# Reading a nanobody interface one mutation at a time

The surface covered by this nanobody is made mostly of loops, bordered by strands and short stretches of helix, and it mixes exposed aromatic rings with charged side chains. It belongs to a cyanophycin synthase-like N-terminal domain-containing protein from unclassified Armatimonadota, and the sequence shown may be just one domain. Every structure here is a prediction, and every binding outcome is computed from those structures rather than measured.

Target: MVGKLKVVEILFCSSNRVKLVIEMPDPNCYSTKHAPHIPKLLFKLFPHLARHRCENDSGLSFRKECRSTEIPHLFEHLIIELQGQAQRSGVLKGETQWNWRVDPKGRFHVYVDYQNEILVLGAIRVAEQIIQALDNRGIEHIDVAAEIEQLRKLVEIGSHLQNLSPNAREHQEKPCKEANLRPVGA

Starting nanobody: QVQLVESGGGLVQAGGSLRLSCAASERISDFAAMGWFRQAPGKEREFVAAITMSPDKTDYADSVKGRFTISRDNNKNTISLQMNSLKPEDTAVYYCAAQDIGRGLRREEYYDHWGQGTQVTVSS

Folding the sequences together gives this model.
Amino acid sequence: MVGKLKVVEILFCSSNRVKLVIEMPDPNCYSTKHAPHIPKLLFKLFPHLARHRCENDSGLSFRKECRSTEIPHLFEHLIIELQGQAQRSGVLKGETQWNWRVDPKGRFHVYVDYQNEILVLGAIRVAEQIIQALDNRGIEHIDVAAEIEQLRKLVEIGSHLQNLSPNAREHQEKPCKEANLRPVGA
Amino acid sequence: QVQLVESGGGLVQAGGSLRLSCAASERISDFAAMGWFRQAPGKEREFVAAITMSPDKTDYADSVKGRFTISRDNNKNTISLQMNSLKPEDTAVYYCAAQDIGRGLRREEYYDHWGQGTQVTVSS
């Protein structure tokens, strides 16, 4: 198995959050420490990504965090950035977790806020393509501006579908299984 | 049940060095991260240093950067904290901790398993 990030499951949760199950088969590829070209090229493509704030309590800019962080963590922030490029939004948050006492090594859980289900699905697909292209040195085959424009069109399509078929959204989302979270105010 | 046992504490003069060690009852490679916290008398417990198990990533509190080094030894099933240029304000009980779920490294609530602590006293 090559050391590539793969999204193997997507679960929509309550509170407008999506959970991604990620597999990375090669332990030598988990970290930006072993693939420093990936964040370097991403920050050229998305300068605003480098200024994201990490919710992991270190206080570092995302540029500094990416000197040594998990590739799925970089993926999380890219999905957030792509959504922001396509649709004006408030603060979108995310979190990357793993538990290899329970899950196989190389399995990660990525949580990302969304405002638009069709947009976040598009953003996930584009983010996966970008990460894979950077790892393979194939980024020149991706027109990033065109991909962002397609994401903007997905926002428009989602709006129109809601207006045409309000009852079509009666399916309830599956609840996510929450990670070890503390109560607010504790 | 996971057990963590610290050793290497003691009394040392300012400017001196100590090396703390923490032995785990389970393979340390199975945790997401391990780290060190400390608590001085009358103060809240505070983050000192941590290391993730795979991939390698270290983080240090600002007050100890450049003086302390965290390391791990998978063969001995231990983590260590090399403490150089010790100051009286480093005086505290030092706790080893381990994290089941990988996430942030600095908050004590992210750590599920704790040792009993070892005293470090730095005299002026």

Numbering runs sequentially along each chain and follows no antibody scheme. Each round makes one mutation in the binder and compares it with the template, the best design so far.

## 1. F31->I

What happens when an aromatic ring in CDR1 gives way to a smaller, branched side chain?

Result: Computed binding goes up, and I31 enters the template. F31 rests against target R101, which isoleucine only grazes. Elsewhere, binder T52 gains contact with target W98, and binder P55 with target E70 and W98, while binder D100 loses its salt bridge to R101. Removing the ring may let CDR2 settle closer.

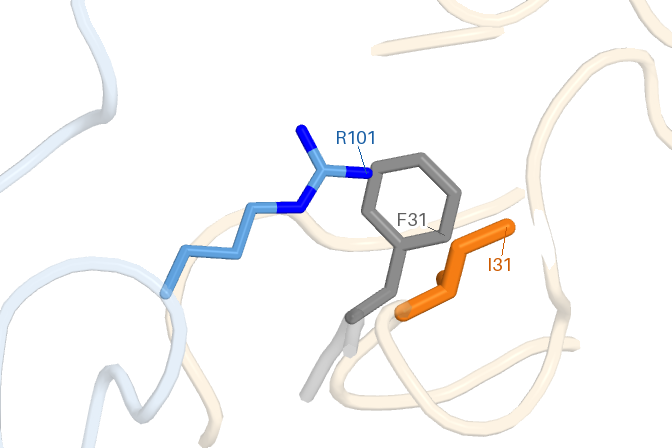
F31->I near target R101, with the old side chain gray, the new one orange and target residues blue. Dashes in these pictures mark polar contacts in a single prediction; the text follows the consensus of the predictions, so the two can differ.

## 2. G104->E

Can this CDR3 glycine become an acid?

Result: The design ranks far lower, and G104 stays. The glycine only brushes target N56 and D57, yet with glutamate the prediction finds no reliable way to dock the binder. Lost room or backbone flexibility could be responsible, perhaps aggravated by repulsion from D57.

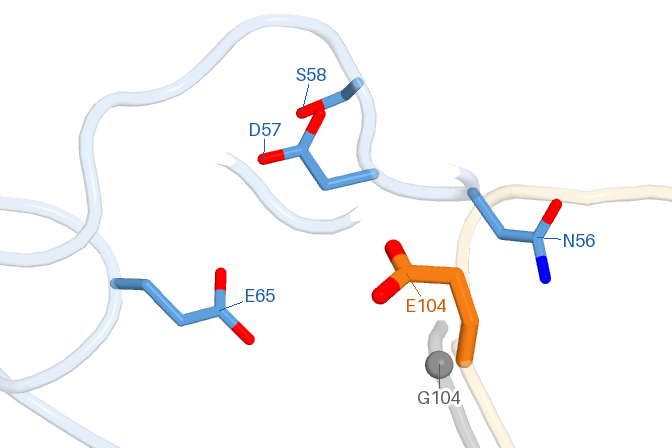
G104->E with target N56, D57, S58 and E65.

## 3. R103->K

Is one positive side chain as good as another at this CDR3 position?

Result: Computed binding goes down, so the template keeps R103. Arginine forms a salt bridge with target E95, whereas lysine merely skims target E95, T96 and W98. Binder P55 also loses target E70, although the bridge from binder D100 to target R101 returns. Arginine's longer reach and broad charged tip probably matter as well as its charge.

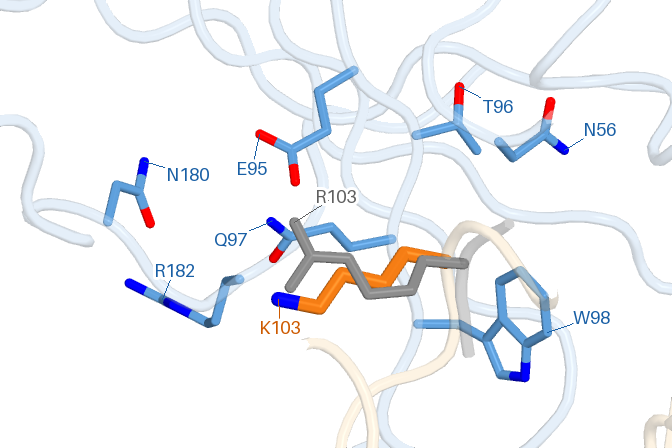
R103->K with nearby target residues including E95, T96, Q97 and W98.

## 4. G104->Y

How does an uncharged aromatic fare in place of the same CDR3 glycine?

Result: It ranks far lower and is dropped. Glycine's light touch on target N56 and D57 again gives way to an uncertain placement of the binder. Since an acid and a neutral ring both fail, a need for glycine's small size or unusual backbone angles is a likelier explanation than charge.

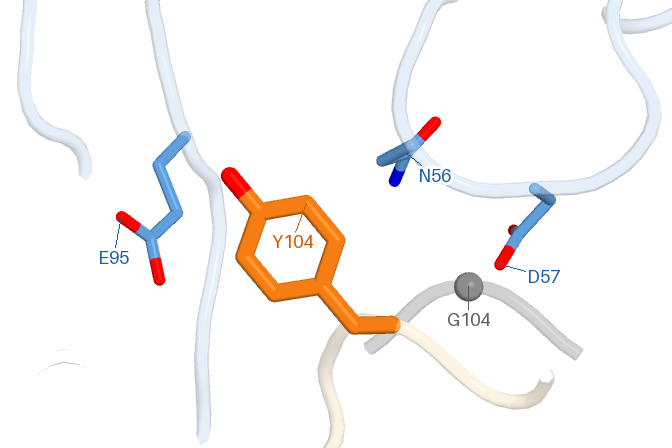
G104->Y with target N56, D57 and E95.

## 5. R107->K

What does exchanging arginine for lysine do farther along CDR3?

Result: Computed binding holds about level, and R107 remains. Arginine hydrogen-bonds to the backbone of target E55 and lies against target N56, while lysine keeps only a faint contact with E55. Binder D100 regains its bridge to target R101. Either that compensates or the lost contacts contribute little.

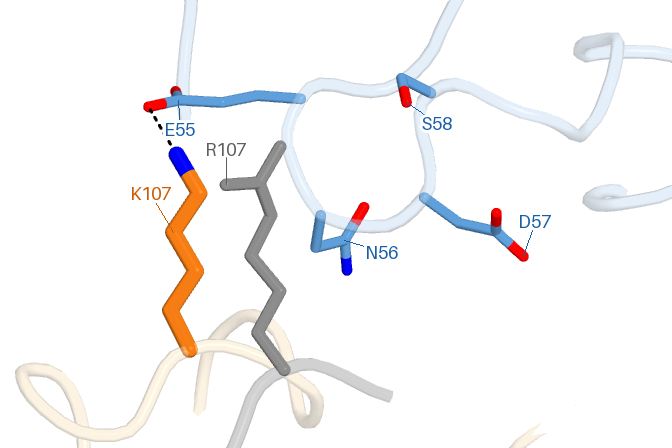
R107->K beside target E55, N56, D57 and S58.

## 6. P55->I

What follows from replacing the CDR2 proline with isoleucine?

Result: The design ranks higher, and I55 is carried forward. Proline contacts target Y30, E70, W98, W100 and F108. Isoleucine keeps Y30 and E70 and trades the others for target S31 and T69. Binder S54 now meets target W100, and the bridge from binder D100 to target R101 forms again. A freer backbone and a longer nonpolar side chain plausibly let the two CDR2 neighbors share this surface better.

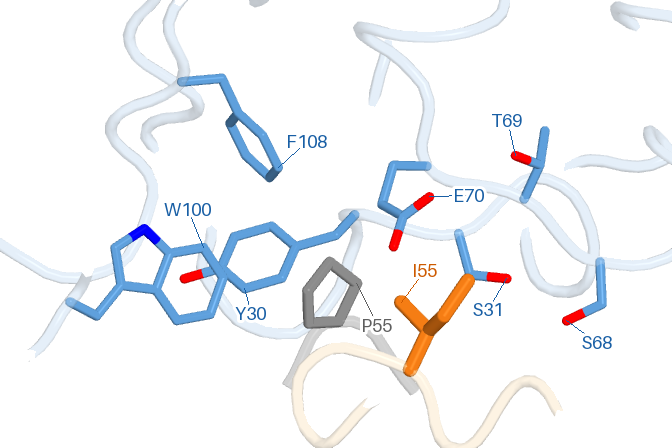
P55->I among target Y30, S31, S68, T69, E70, W100 and F108.

## 7. A32->Y

How does the complex respond when a CDR1 alanine grows into tyrosine?

Result: Computed binding goes down sharply, and A32 stays. Both residues touch target W98, but with tyrosine the binder shifts position. Binder G102 loses its backbone hydrogen bond to W98, and binder R103 its salt bridge to target E95. A new hydrogen bond from binder S29 to target K105 does not make up for this. The ring appears to pry CDR3 away from its partners.

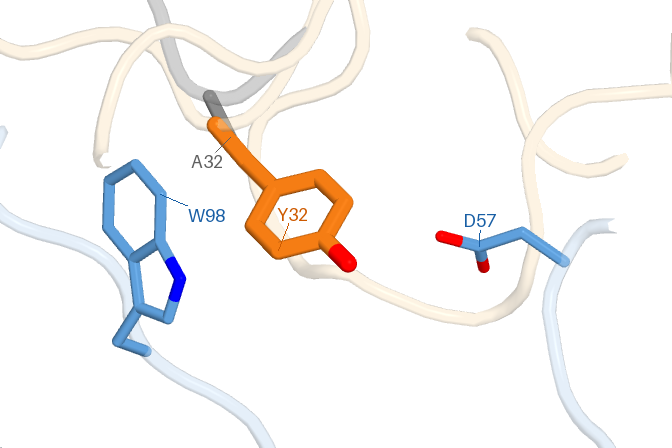
A32->Y with target D57 and W98.

## 8. R103->F

Could a flat, nonpolar ring stand in for this CDR3 arginine?

Result: The mutant ranks far lower and is set aside. Phenylalanine cannot reproduce arginine's salt bridge to target E95, and no dependable binding arrangement emerges. Taken with the milder loss for lysine, this suggests that both the charge and the shape of R103 count.

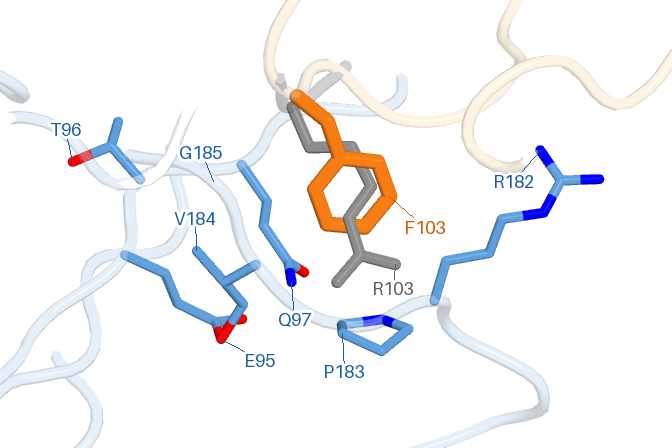
R103->F with nearby target residues including E95, T96, Q97 and R182.

## 9. R107->V

What if CDR3 position 107 becomes short and uncharged?

Result: The ranking is essentially unchanged, so the template keeps R107. In this template arginine lies against target N56, and valine does the same. With lysine also tolerated, neither length nor charge seems important here.

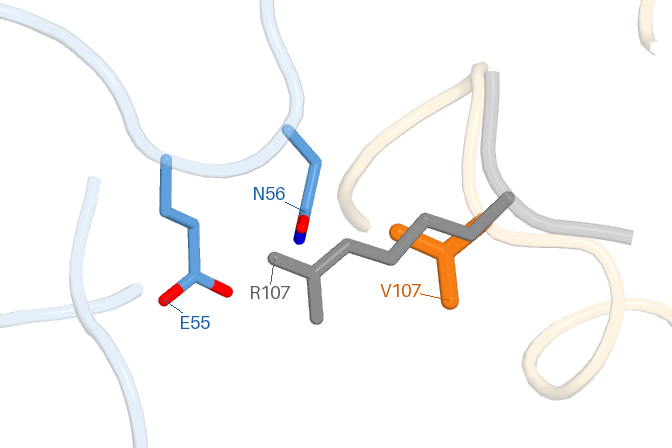
R107->V beside target E55 and N56.

## 10. A32->L

How does leucine compare with alanine at this CDR1 position?

Result: Computed binding goes down steeply, and the mutation is discarded. Alanine sits against target W98, but the leucine variant cannot be placed on the target with confidence. Leucine would normally be a good partner for tryptophan, so its failure alongside tyrosine points to a shortage of space.

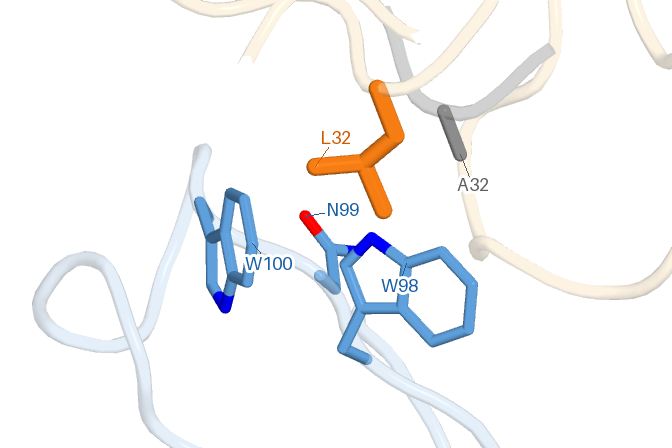
A32->L with target W98, N99 and W100.

## 11. I55->D

What does a negative charge do at this position in CDR2?

Result: It ranks far lower, leaving I55 in place. Isoleucine covers target Y30, S31, T69 and E70. Aspartate gives these up and instead contacts target K33, with a backbone hydrogen bond. The binder shifts, and its S54 hydrogen-bonds to target Y30. A short acid is probably a poor replacement for nonpolar packing, especially near the negative E70.

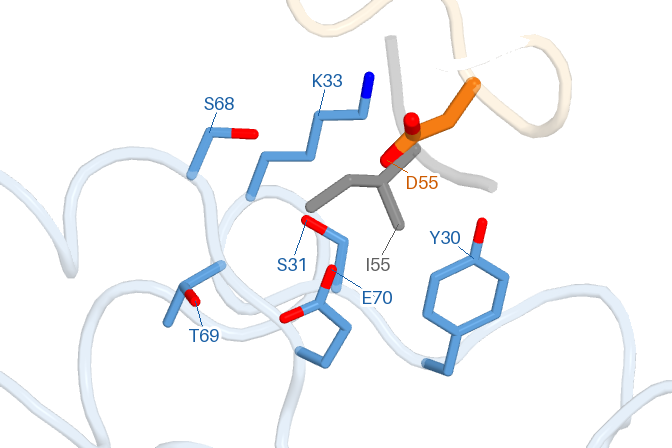
I55->D among target Y30, S31, K33, S68, T69 and E70.

## 12. G102->K

Can another CDR3 glycine take on a long, positive side chain?

Result: Computed binding goes down, and G102 is retained. The backbone hydrogen bond to target W98 survives, and lysine adds packing against that residue. Hydrogen bonds also appear from binder S29 to target K105, binder K57 to the target S68 backbone, and binder L105 to target D57. These gains do not explain the decline, which may reflect strain in the loop.

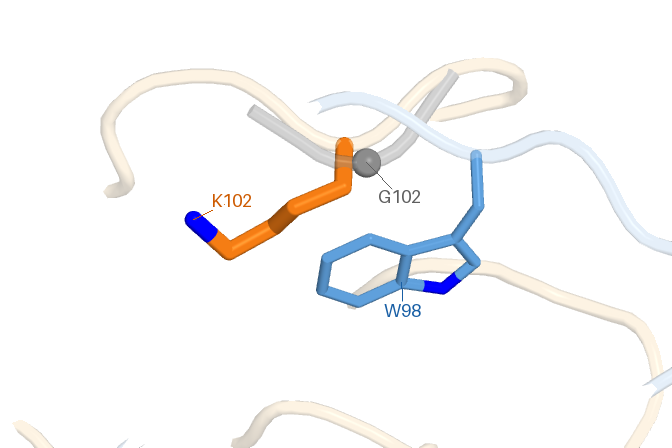
G102->K beside target W98.

## 13. S54->H

What comes of exchanging a small CDR2 hydroxyl for a polar ring?

Result: Computed binding goes up, and H54 joins the template. Serine hydrogen-bonds to target E70 and touches target W98 and W100. Histidine preserves all of this and adds packing against E70 and target F108. It likely suits the spot because one ring can serve both the acid and the surrounding aromatics.

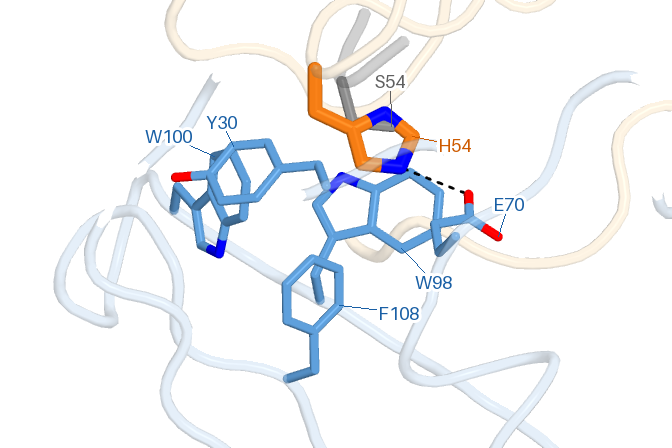
S54->H among target Y30, E70, W98, W100 and F108.

## 14. R106->G

What happens when this CDR3 arginine loses its whole side chain?

Result: The design ranks about the same, and R106 stays. Arginine leans on target S58, whereas glycine makes only glancing contact with target N56 and D57. The S58 contact seems dispensable.

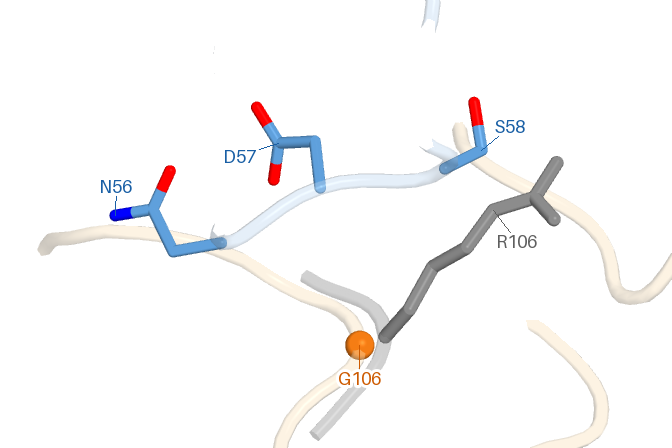
R106->G near target N56, D57 and S58.

## 15. G102->K

How does lysine at CDR3 position 102 fare now that the template carries H54?

Result: It ranks far lower, so glycine remains. Lysine again keeps the backbone bond to target W98 and packs against it. This time binder H54 trades target F108 for Y30, binder I55 loses a backbone hydrogen bond to target K33, and binder R106 leaves target S58. Lysine is unfavorable in both templates, and disturbance of CDR2 may explain the larger penalty here.

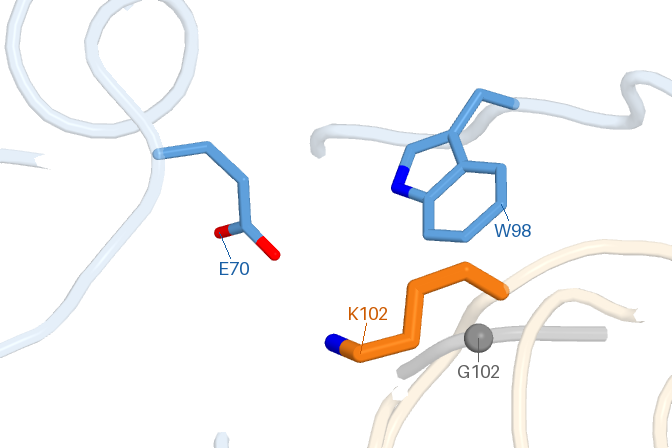
G102->K with target E70 and W98.

## 16. Y110->F

Does the hydroxyl of this CDR3 tyrosine matter?

Result: Computed binding scarcely moves, and the template keeps Y110. Tyrosine rests on target N56, while phenylalanine has no lasting contact with the target. Binder K57 gains a salt bridge to target E70. The N56 contact is apparently minor or easily offset.

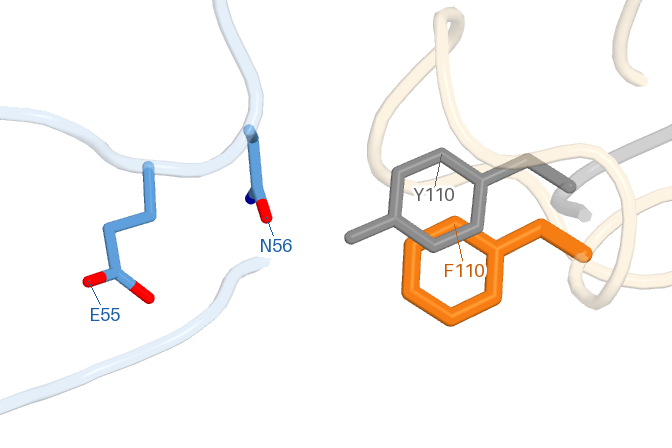
Y110->F near target E55 and N56.

## 17. R106->E

What does reversing the charge at CDR3 position 106 do?

Result: The ranking holds roughly steady, and R106 is kept. Glutamate lies against target S58 just as arginine does. With glycine tolerated too, this position appears indifferent to both charge and size.

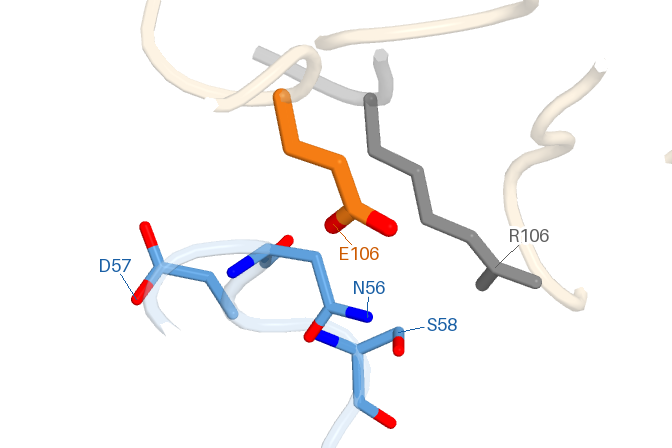
R106->E near target N56, D57 and S58.

## What this target wants from a binder

The best design comes from round 13 and combines F31->I, P55->I and S54->H. It ranks far higher than the starting nanobody, and its interface is predicted with confidence.

Final nanobody: QVQLVESGGGLVQAGGSLRLSCAASERISDIAAMGWFRQAPGKEREFVAAITMHIDKTDYADSVKGRFTISRDNNKNTISLQMNSLKPEDTAVYYCAAQDIGRGLRREEYYDHWGQGTQVTVSS

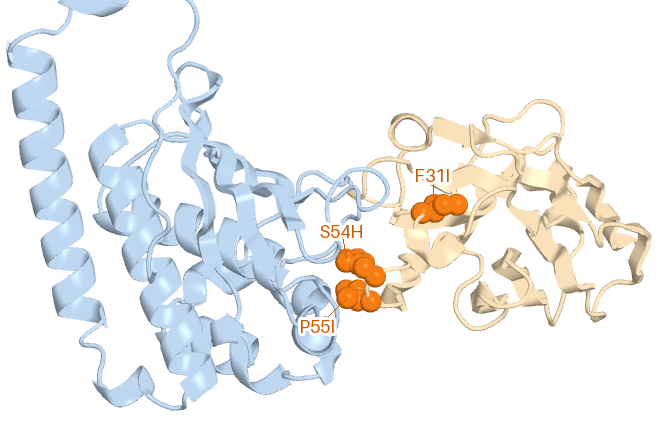
The whole final complex, with the target pale blue, the binder pale orange and the side chains that differ from the start as orange spheres.

The predictions favor a close fit around target W98. Binder A32 and T52 pack against it and G102 bonds to its backbone, while I101 covers target Q97 and N99. Binder position 103 does best as arginine, paired with target E95.

In CDR2 they favor a polar ring at 54, where histidine reaches target E70, W98, W100 and F108, and a branched nonpolar residue at 55 against target Y30, S31, T69 and E70. In CDR1, isoleucine is preferred to phenylalanine at 31. The modelled interface also has salt bridges from binder E26 and D100 to target R101, binder D30 to target K105, and binder K57 to target E65, although no round mutates these residues.

Binder positions 106, 107 and 110, facing the target loop from E55 to S58, tolerate the mutations tried without a predicted gain. The changes to avoid, according to the predictions, are adding bulk at 32, replacing the glycines at 102 and 104, removing the arginine at 103, and placing an acid at 55.